A lone histidine, set on a helix among arginine and lysine side chains, marked the site studied here on the sigma-54 factor interaction domain of a putative NtrX-like response regulator from Rickettsia felis.

The target sequence was: LVGGCSVTLKYKMEIEKAASSSSRIMIHGKVGSGKELAARLIHKQSKRVNNPFIIFSPTCMTTEKINQELFGESEKQENNTKRPTILEFANNGTLYIDEVSNIPIPIQVKLLKFLKDQTITKPCGKNIKVDIKIITGTSKNIQDEVNNGKFLEDLYYRLNVSSLKVPSLYERKEDIPLLVKYFVKQLSKFSGLKERNFADETIAALQSYEWPGNIRQLRNVVEWTLI

The starting design, a 77-residue minibinder, was: MSRRARLNEFLRRLDEAGIPRKHRKLFIRLINEVELGELGGESSEELYEKFKAELAREPFSRRERRLAREFLEIVRQ

Predicted structure:
């Protein structure tokens, strides 16, 4: 994690604390702010580092598809192998659920039951106990989603035991010169392009921009400039 | 098929491969490092050379060397 301004230093400490904790974590941040990076850094700094890190993204999935991926198909195994569900696959590791508010209410109910004892009930009635560190991410205000009936309040409190806010690039704009230097160095080393410093006026302009696409947008701008 | 999808399939095949636990954990760590490296801006060639060197130092069986080659091909893609 590149950066040394006070906002970023506090953020680095929060990642370290989250990595050492067994608590479930909800990561709050705007699209493109680095929620997946935060989840991966938490996993890397945790004692689960040598176990799987599994991402589940419910965005643009049907309720049926989400149910299949998380909990498996309960009937007919006609076209099915014994492929582990995501919850089985993440056992002993870390599961990151991206944009958790996109999970439909019926599936939220199943997830809530799962969280109470970390037990998966298979169609045959057999129970499997797992041990998963769960991290969730959201770009939405979950309290608003609860108030609008789109998210279960009890699930929210069980997932958001600890919270982590990803600072926007604008909130850490003092890091932009370091970030630009970092991206220039990385891009130059592989592509054979000259390492070039951006003019002071260019750096100042980058620091004044609001960066709606956050770090992802900055990297793309730097890459384009070096082509 | 995306590199993430191919890495996930490789991970699933590791569970079935019956290789030593030490080597299974190594592959899992390297899979996680590929994805972290992508987010950090490392190129496919940078990741490939780094992992090729690391995997070359391991006393792998013939089956494990095939797995290592398969992993490296996924990384390079």
């Amino acid at each position: 994690l590149v950066g040394g301004c006070s906002v970023t230093l506090k953020y680095k400490m929060e990642i370290e604390k989250a990595a050492s904790s067994s608590s479930r974590i909800m990561i709050h941040g705007k699209v493109g702010s680095g929620k997946e990076l935060a989840a991966r850094l938490i996993h890397k700094q945790s004692k689960r580092v040598n176990n799987p890190f599994i991402i589940f993204s419910p965005t643009c999935m049907t309720t049926e598809k989400i149910n299949q991926e998380l909990f498996g198909e309960s009937e007919k195994q006609e076209n099915n192998t014994k492929r582990p569900t995501i919850l089985e696959f993440a056992n002993n590791g870390t599961l990151y659920i991206d944009e958790v508010s996109n999970i439909p209410i019926p599936i939220q109910v199943k997830l809530l039951k799962f969280l109470k004892d970390q037990t998966i009930t298979k169609p045959c009635g057999k129970n499997i106990k797992v041990d998963i560190k769960i991290i969730t991410g959201t770009s939405k205000n979950i309290q608003d989603e609860v108030n609008n009936g789109k998210f279960l309040e009890d699930l929210y409190y069980r997932l958001n035991v600890s919270s982590l806010k990803v600072p926007s690039l604008y909130e850490r704009k003092e890091d932009i010169p370091l970030l630009v230097k970092y991206f220039v160095k990385q891009l130059s080393k592989f592509s054979g392009l000259k390492e070039r410093n951006f003019a002071d006026e260019t750096i100042a302009a980058l620091q004044s921009y609001e960066w709606p696409g956050n770090i992802r947008q900055l990297r793309n701008v730097v890459e384009w400039t070096l082509i | 098929m995306s590199r993430r999808a191919r890495l996930n399939e490789f991970l699933r095949r590791l569970d079935e491969a019956g290789i030593p636990r030490k080597h299974r954990k190594l592959f899992i760590r390297l899979i996680n490092e590929v994805e972290l490296g992508e987010l950090g801006g490392e190129s496919s060639e940078e990741l490939y050379e780094k992992f090729k060197a690391e995997l070359a130092r391991e006393p792998f069986s013939r089956r494990e060397r095939r797995l290592a080659r398969e992993f490296l091909e996924i990384v390079r893609q």

None of the binders was made or assayed, and all structures and outcomes were computed.

In the starting model, the binder's second helix lay against that histidine, target H43, and the loop beside it. Its first helix reached target F89, and its third met target F190. Mutations below always refer to the binder.

## Variant 1: positions 12 and 15

With R12->Y + D15->K, the binder was expected to bind less tightly. In its first helix, R12 had rested on target F89, close to the like charge of target R83, while D15 had no stable partner. Tyrosine should have relieved that repulsion, but the variant could not be placed reliably, leaving the loss unexplained. The starting design remained the current lead.

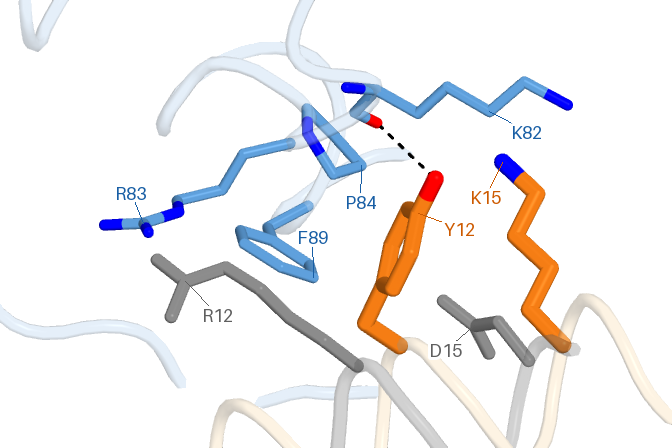
R12->Y + D15->K with target R83, P84 and F89, showing old side chains in gray, new ones in orange and target residues in blue. Each close-up shows one of several predicted models, with close polar atoms joined by dashes; some don't hold up in repeat predictions, and the text doesn't count them.

## Variant 2: positions 16, 25 and 32

The predicted effect of E16->R + K25->R + N32->D on binding was strongly detrimental, and no dependable complex emerged. Binder E16 had been free of steady contacts, and K25 had leaned on target N50. Binder N32, in the second helix, had hydrogen-bonded to target H43 and the backbone of target N51. Aspartate lacks the amide's hydrogen-bond donor, a plausible cause that this combination could not isolate.

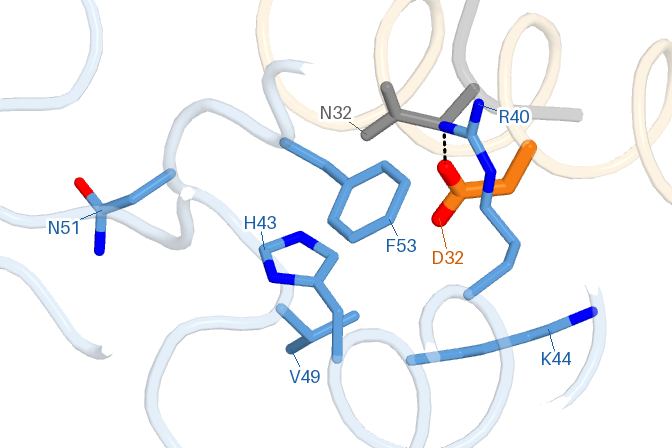
N32->D with target H43, N51 and F53.

## Variant 3: positions 32, 45 and 46

The computed outcome of N32->T + E45->F + E46->M was a large loss of binding, with the binder's position left uncertain. Threonine may have been too short to reproduce the asparagine's hydrogen bonds. In the binder's third helix, E46 had lain against target F190 and E45 had no regular partner, but either mutation could have contributed.

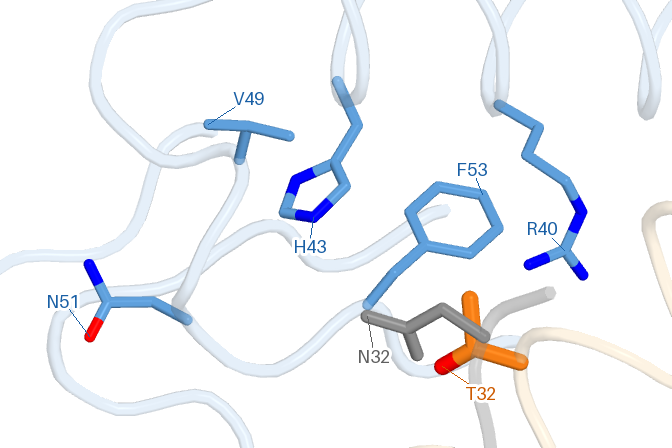
N32->T with target R40, H43 and N51.

## Variant 4: positions 28 and 40

I28->T + G40->E was modelled as a large probable improvement. Binder T28 kept the isoleucine's contacts with target N50, N51 and P52, and its smaller, polar side chain may have suited this asparagine-rich loop. At the end of the second helix, binder E40 hydrogen-bonded to the backbone of target L1, replacing the glycine's backbone bond to target Y182. Binder S43 lost touch with target F190. Neither mutation could be credited alone, and both passed into the current lead.

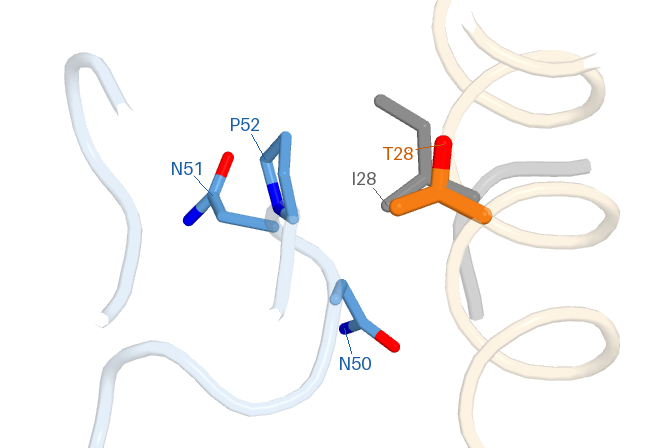
I28->T with target N50, N51 and P52.

## Variant 5: positions 32, 35 and 40

Checked in silico, N32->W + E35->K + E40->Y looked like a severe downgrade, with no trustworthy binding arrangement. Tryptophan probably crowded the place where binder N32 had bonded to target H43 and the backbone of N51 and, by now, F53. Lysine reversed the charge of binder E35, the salt-bridge partner of target R40, and tyrosine replaced the carboxylate that had reached target L1.

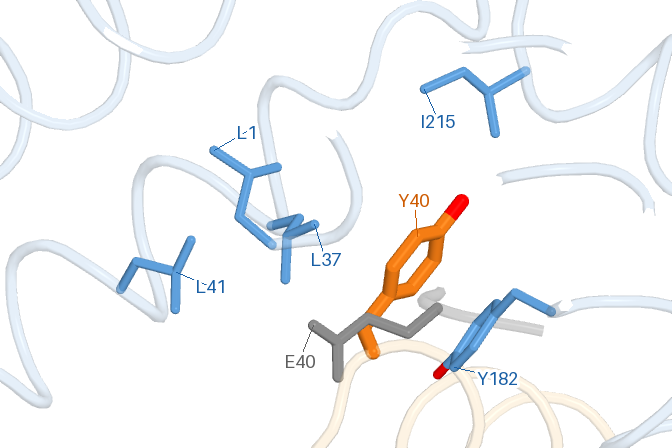
E40->Y with target L1, L37, L41 and Y182.

## Variant 6: positions 4, 36 and 38

With R4->Y + L36->Q + E38->D, the binder was expected to bind far less tightly, and its orientation was unresolved. Binder R4 had formed a salt bridge with target E36, which tyrosine could not supply. Binder L36 had nestled among target R40, L41 and K44, whose hydrocarbon portions presumably suited leucine better than glutamine. Binder E38 had made no lasting contact.

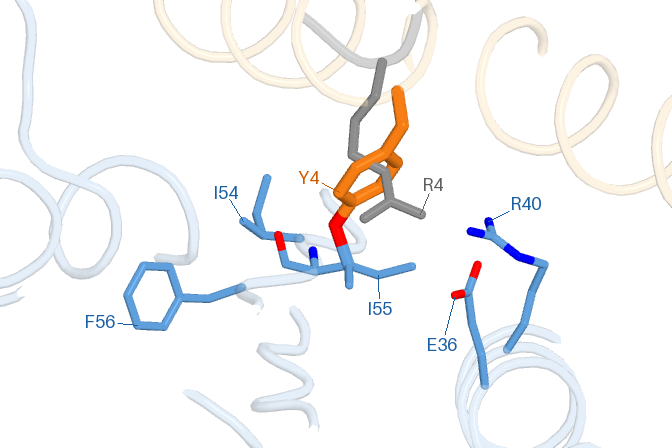
R4->Y with target E36, R40 and I55.

## Variant 7: positions 32, 35 and 46

The modelled effect of N32->D + E35->A + E46->A was strongly detrimental. No reliable complex was available for inspection, but the mutations removed both the amide facing target H43 and the carboxylate paired with target R40. Those losses seemed likelier causes than the shortening of binder E46, which had no steady contact in the current lead.

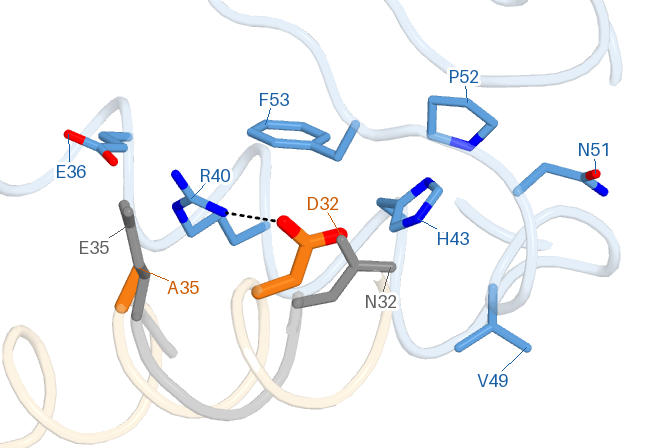
N32->D + E35->A with target E36, R40, H43 and N51.

## Variant 8: positions 9, 12 and 25

The predicted outcome of E9->R + R12->Y + K25->Q was a slight gain in binding. Binder Y12 retained the contact with target F89 and added target P84, consistent with the tendency of aromatic rings to stack against proline. Binder Q25 stayed on target N50 but lacked the lysine's hydrogen bond to target N51. Position 9 had no stable partner before or after. The added packing may have tipped the balance, and all three mutations were carried forward.

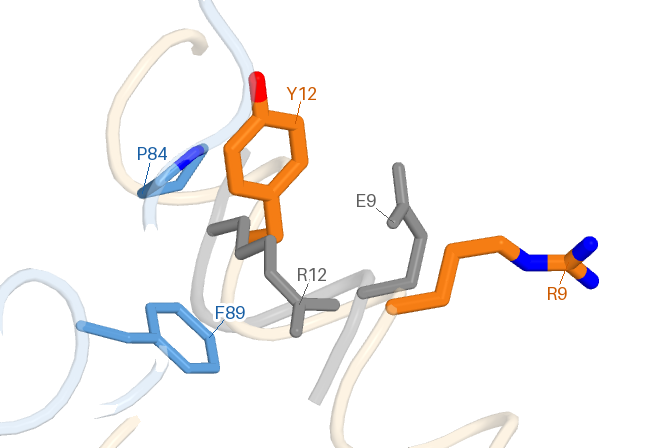
R12->Y + E9->R with target P84 and F89.

## Variant 9: positions 25, 32 and 54

Q25->I + N32->D + E54->R was computed to be a large probable impairment, yielding no well-defined complex. Binder Q25 had touched target N50, whereas E54 had not steadily engaged the target. Aspartate at binder position 32 was again suspect, since a carboxylate cannot donate hydrogen bonds to backbone carbonyls.

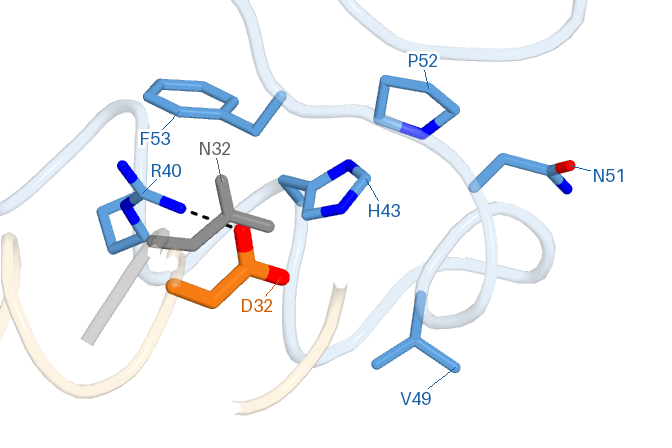
N32->D with target H43, N51, P52 and F53.

## Variant 10: positions 25, 39 and 41

Q25->R + L39->E + G41->E weakened predicted binding. Binder R25 preserved the contact with target N50, and loop residue E41 exchanged the glycine's backbone hydrogen bond to target R219 for packing and a salt bridge. Binder N32 and E46 also gained contacts with target V49 and K189, respectively. However, binder E39 lost the leucine's contact with target L37 and set a negative charge against target E36, which probably outweighed these additions.

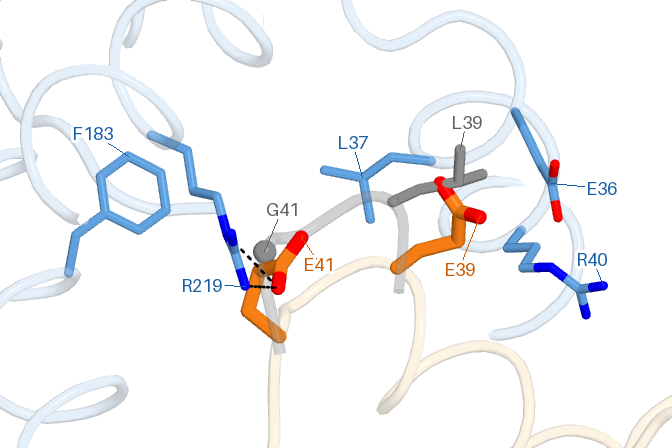
L39->E + G41->E with target E36, L37 and R219.

## Variant 11: positions 32, 35 and 41

In silico, N32->F + E35->Y + G41->N looked like a major downgrade, and the binder found no convincing placement. Phenylalanine could not hydrogen-bond to target H43, nor could tyrosine form the salt bridge with target R40. Replacing binder G41 may also have altered the loop whose backbone had bonded to target R219.

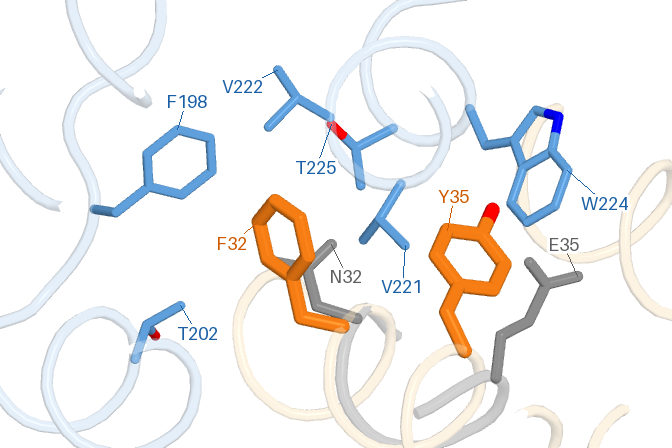
N32->F + E35->Y with target F198, V221 and W224, the previous binder overlaid on the variant's pose.

## Variant 12: positions 8, 25 and 46

With N8->I + Q25->Y + E46->F, much weaker binding was expected, and the geometry was uncertain. Binder N8 had only grazed target F89, and Q25 had rested on target N50. In the current lead, binder E46 lay on target F190 and paired with target R219. Losing that salt bridge may have mattered, although the three more hydrophobic replacements could not be judged separately.

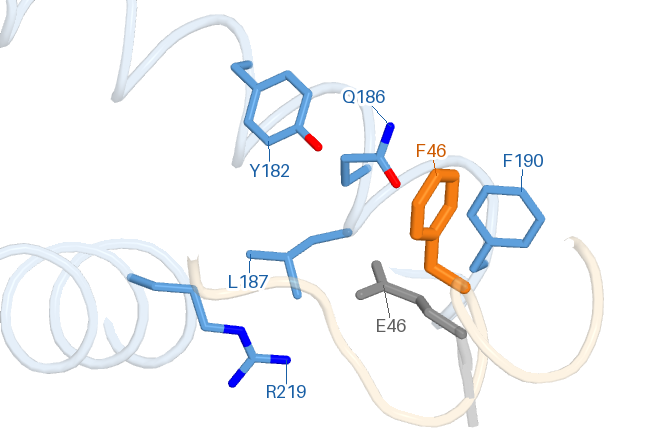
E46->F with target Y182, F190 and R219.

## Variant 13: positions 15 and 16

The predicted effect of D15->K + E16->V was strongly detrimental. Neither first-helix position held a steady contact before or after, so direct interactions did not explain it. Elsewhere, binder L11 lost target P52, binder Q25 lost target N50, and binder R9 came against the like-charged target R83. This suggested an unfavorable shift, despite new packing between binder L39 and target R40.

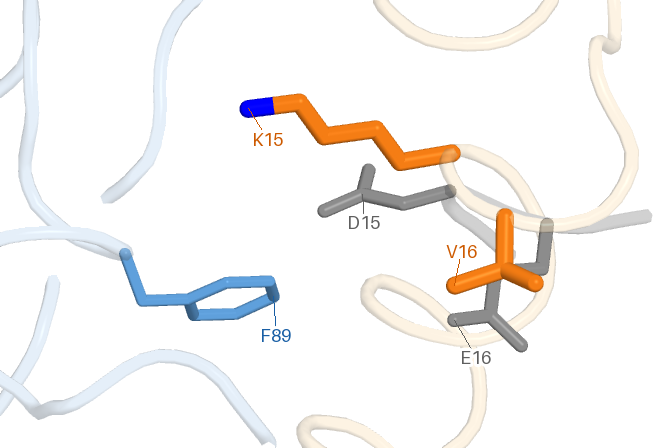
D15->K + E16->V with target F89.

## Variant 14: positions 25, 29 and 40

The computed outcome of Q25->I + R29->V + E40->G was a large loss of binding, without a credible complex. Binder Q25 and R29 had met target N50 and V49, respectively, while binder E40 had brushed target L1, L37, L41 and F183. Beta-branched residues and glycine generally favor helices less, so the second helix itself may have suffered.

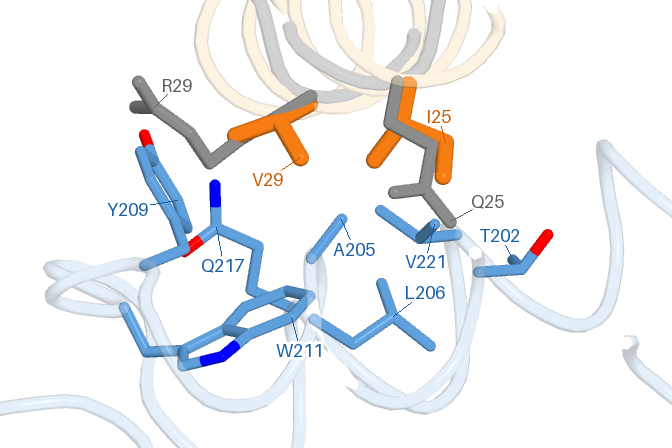
R29->V + Q25->I with target L206, Y209 and W211, the previous binder overlaid on the variant's pose.

## Variant 15: positions 15, 18 and 59

D15->K + G18->P + P59->R was modelled as a probable improvement, and all three were retained. Unlike the unengaged aspartate, binder K15 lay along target F89 and hydrogen-bonded to its backbone. Binder loop positions 18 and 59 remained without stable contacts. Because D15->K had also appeared in the unfavorable variants 1 and 13, any benefit seemed to depend on context, perhaps on proline stiffening the nearby loop.

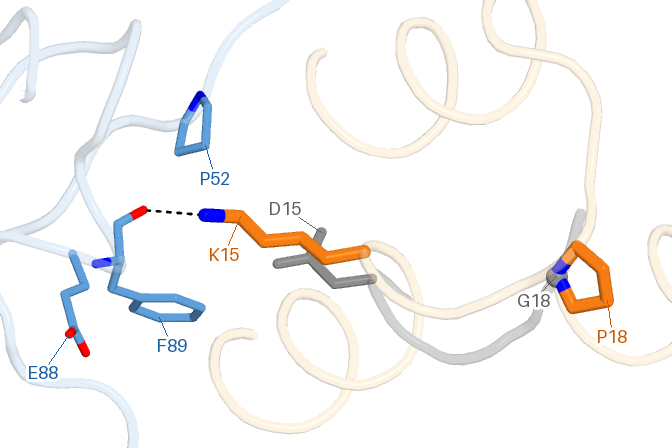
D15->K + G18->P with target P52, E88 and F89.

## The resulting design

Variant 15, which inherited the mutations of variants 4 and 8, was the best overall and was predicted to bind far better than the start.

Its sequence was: MSRRARLNRFLYRLKEAPIPRKHRQLFTRLINEVELGELEGESSEELYEKFKAELARERFSRRERRLAREFLEIVRQ

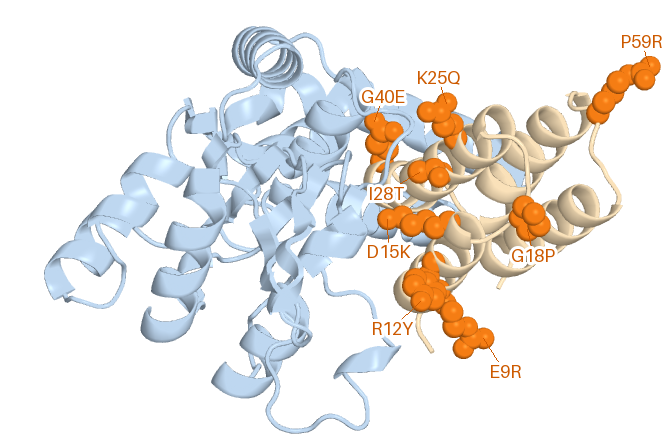
The final complex, with the target in pale blue, the binder in pale orange and side chains differing from the start as orange spheres.

The predictions favored an interface centered on the binder's second helix, with asparagine at position 32 bonding to target H43 and the backbone of N51 and F53. Around it, they favored glutamate at 35 for target R40, leucines at 36 and 39 for the surface around target L41 and L37, and threonine at 28 against the target loop. Threonine arrived together with glutamate at 40, which held no steady contact in the final model.

On the binder's first helix, the preferred design offered arginine at 4 to target E36 and gathered N8, L11, Y12 and K15 around target F89. Further along, binder G41 presented its backbone to target R219, and binder E46 rested on target F190.

The predictions argued against replacing binder N32, since every variant that did so fared far worse, although always alongside other mutations. With the same caveat, they disfavored removing the salt bridges at binder positions 4 and 35, making position 36 polar, or placing an acid at position 39 beside target E36.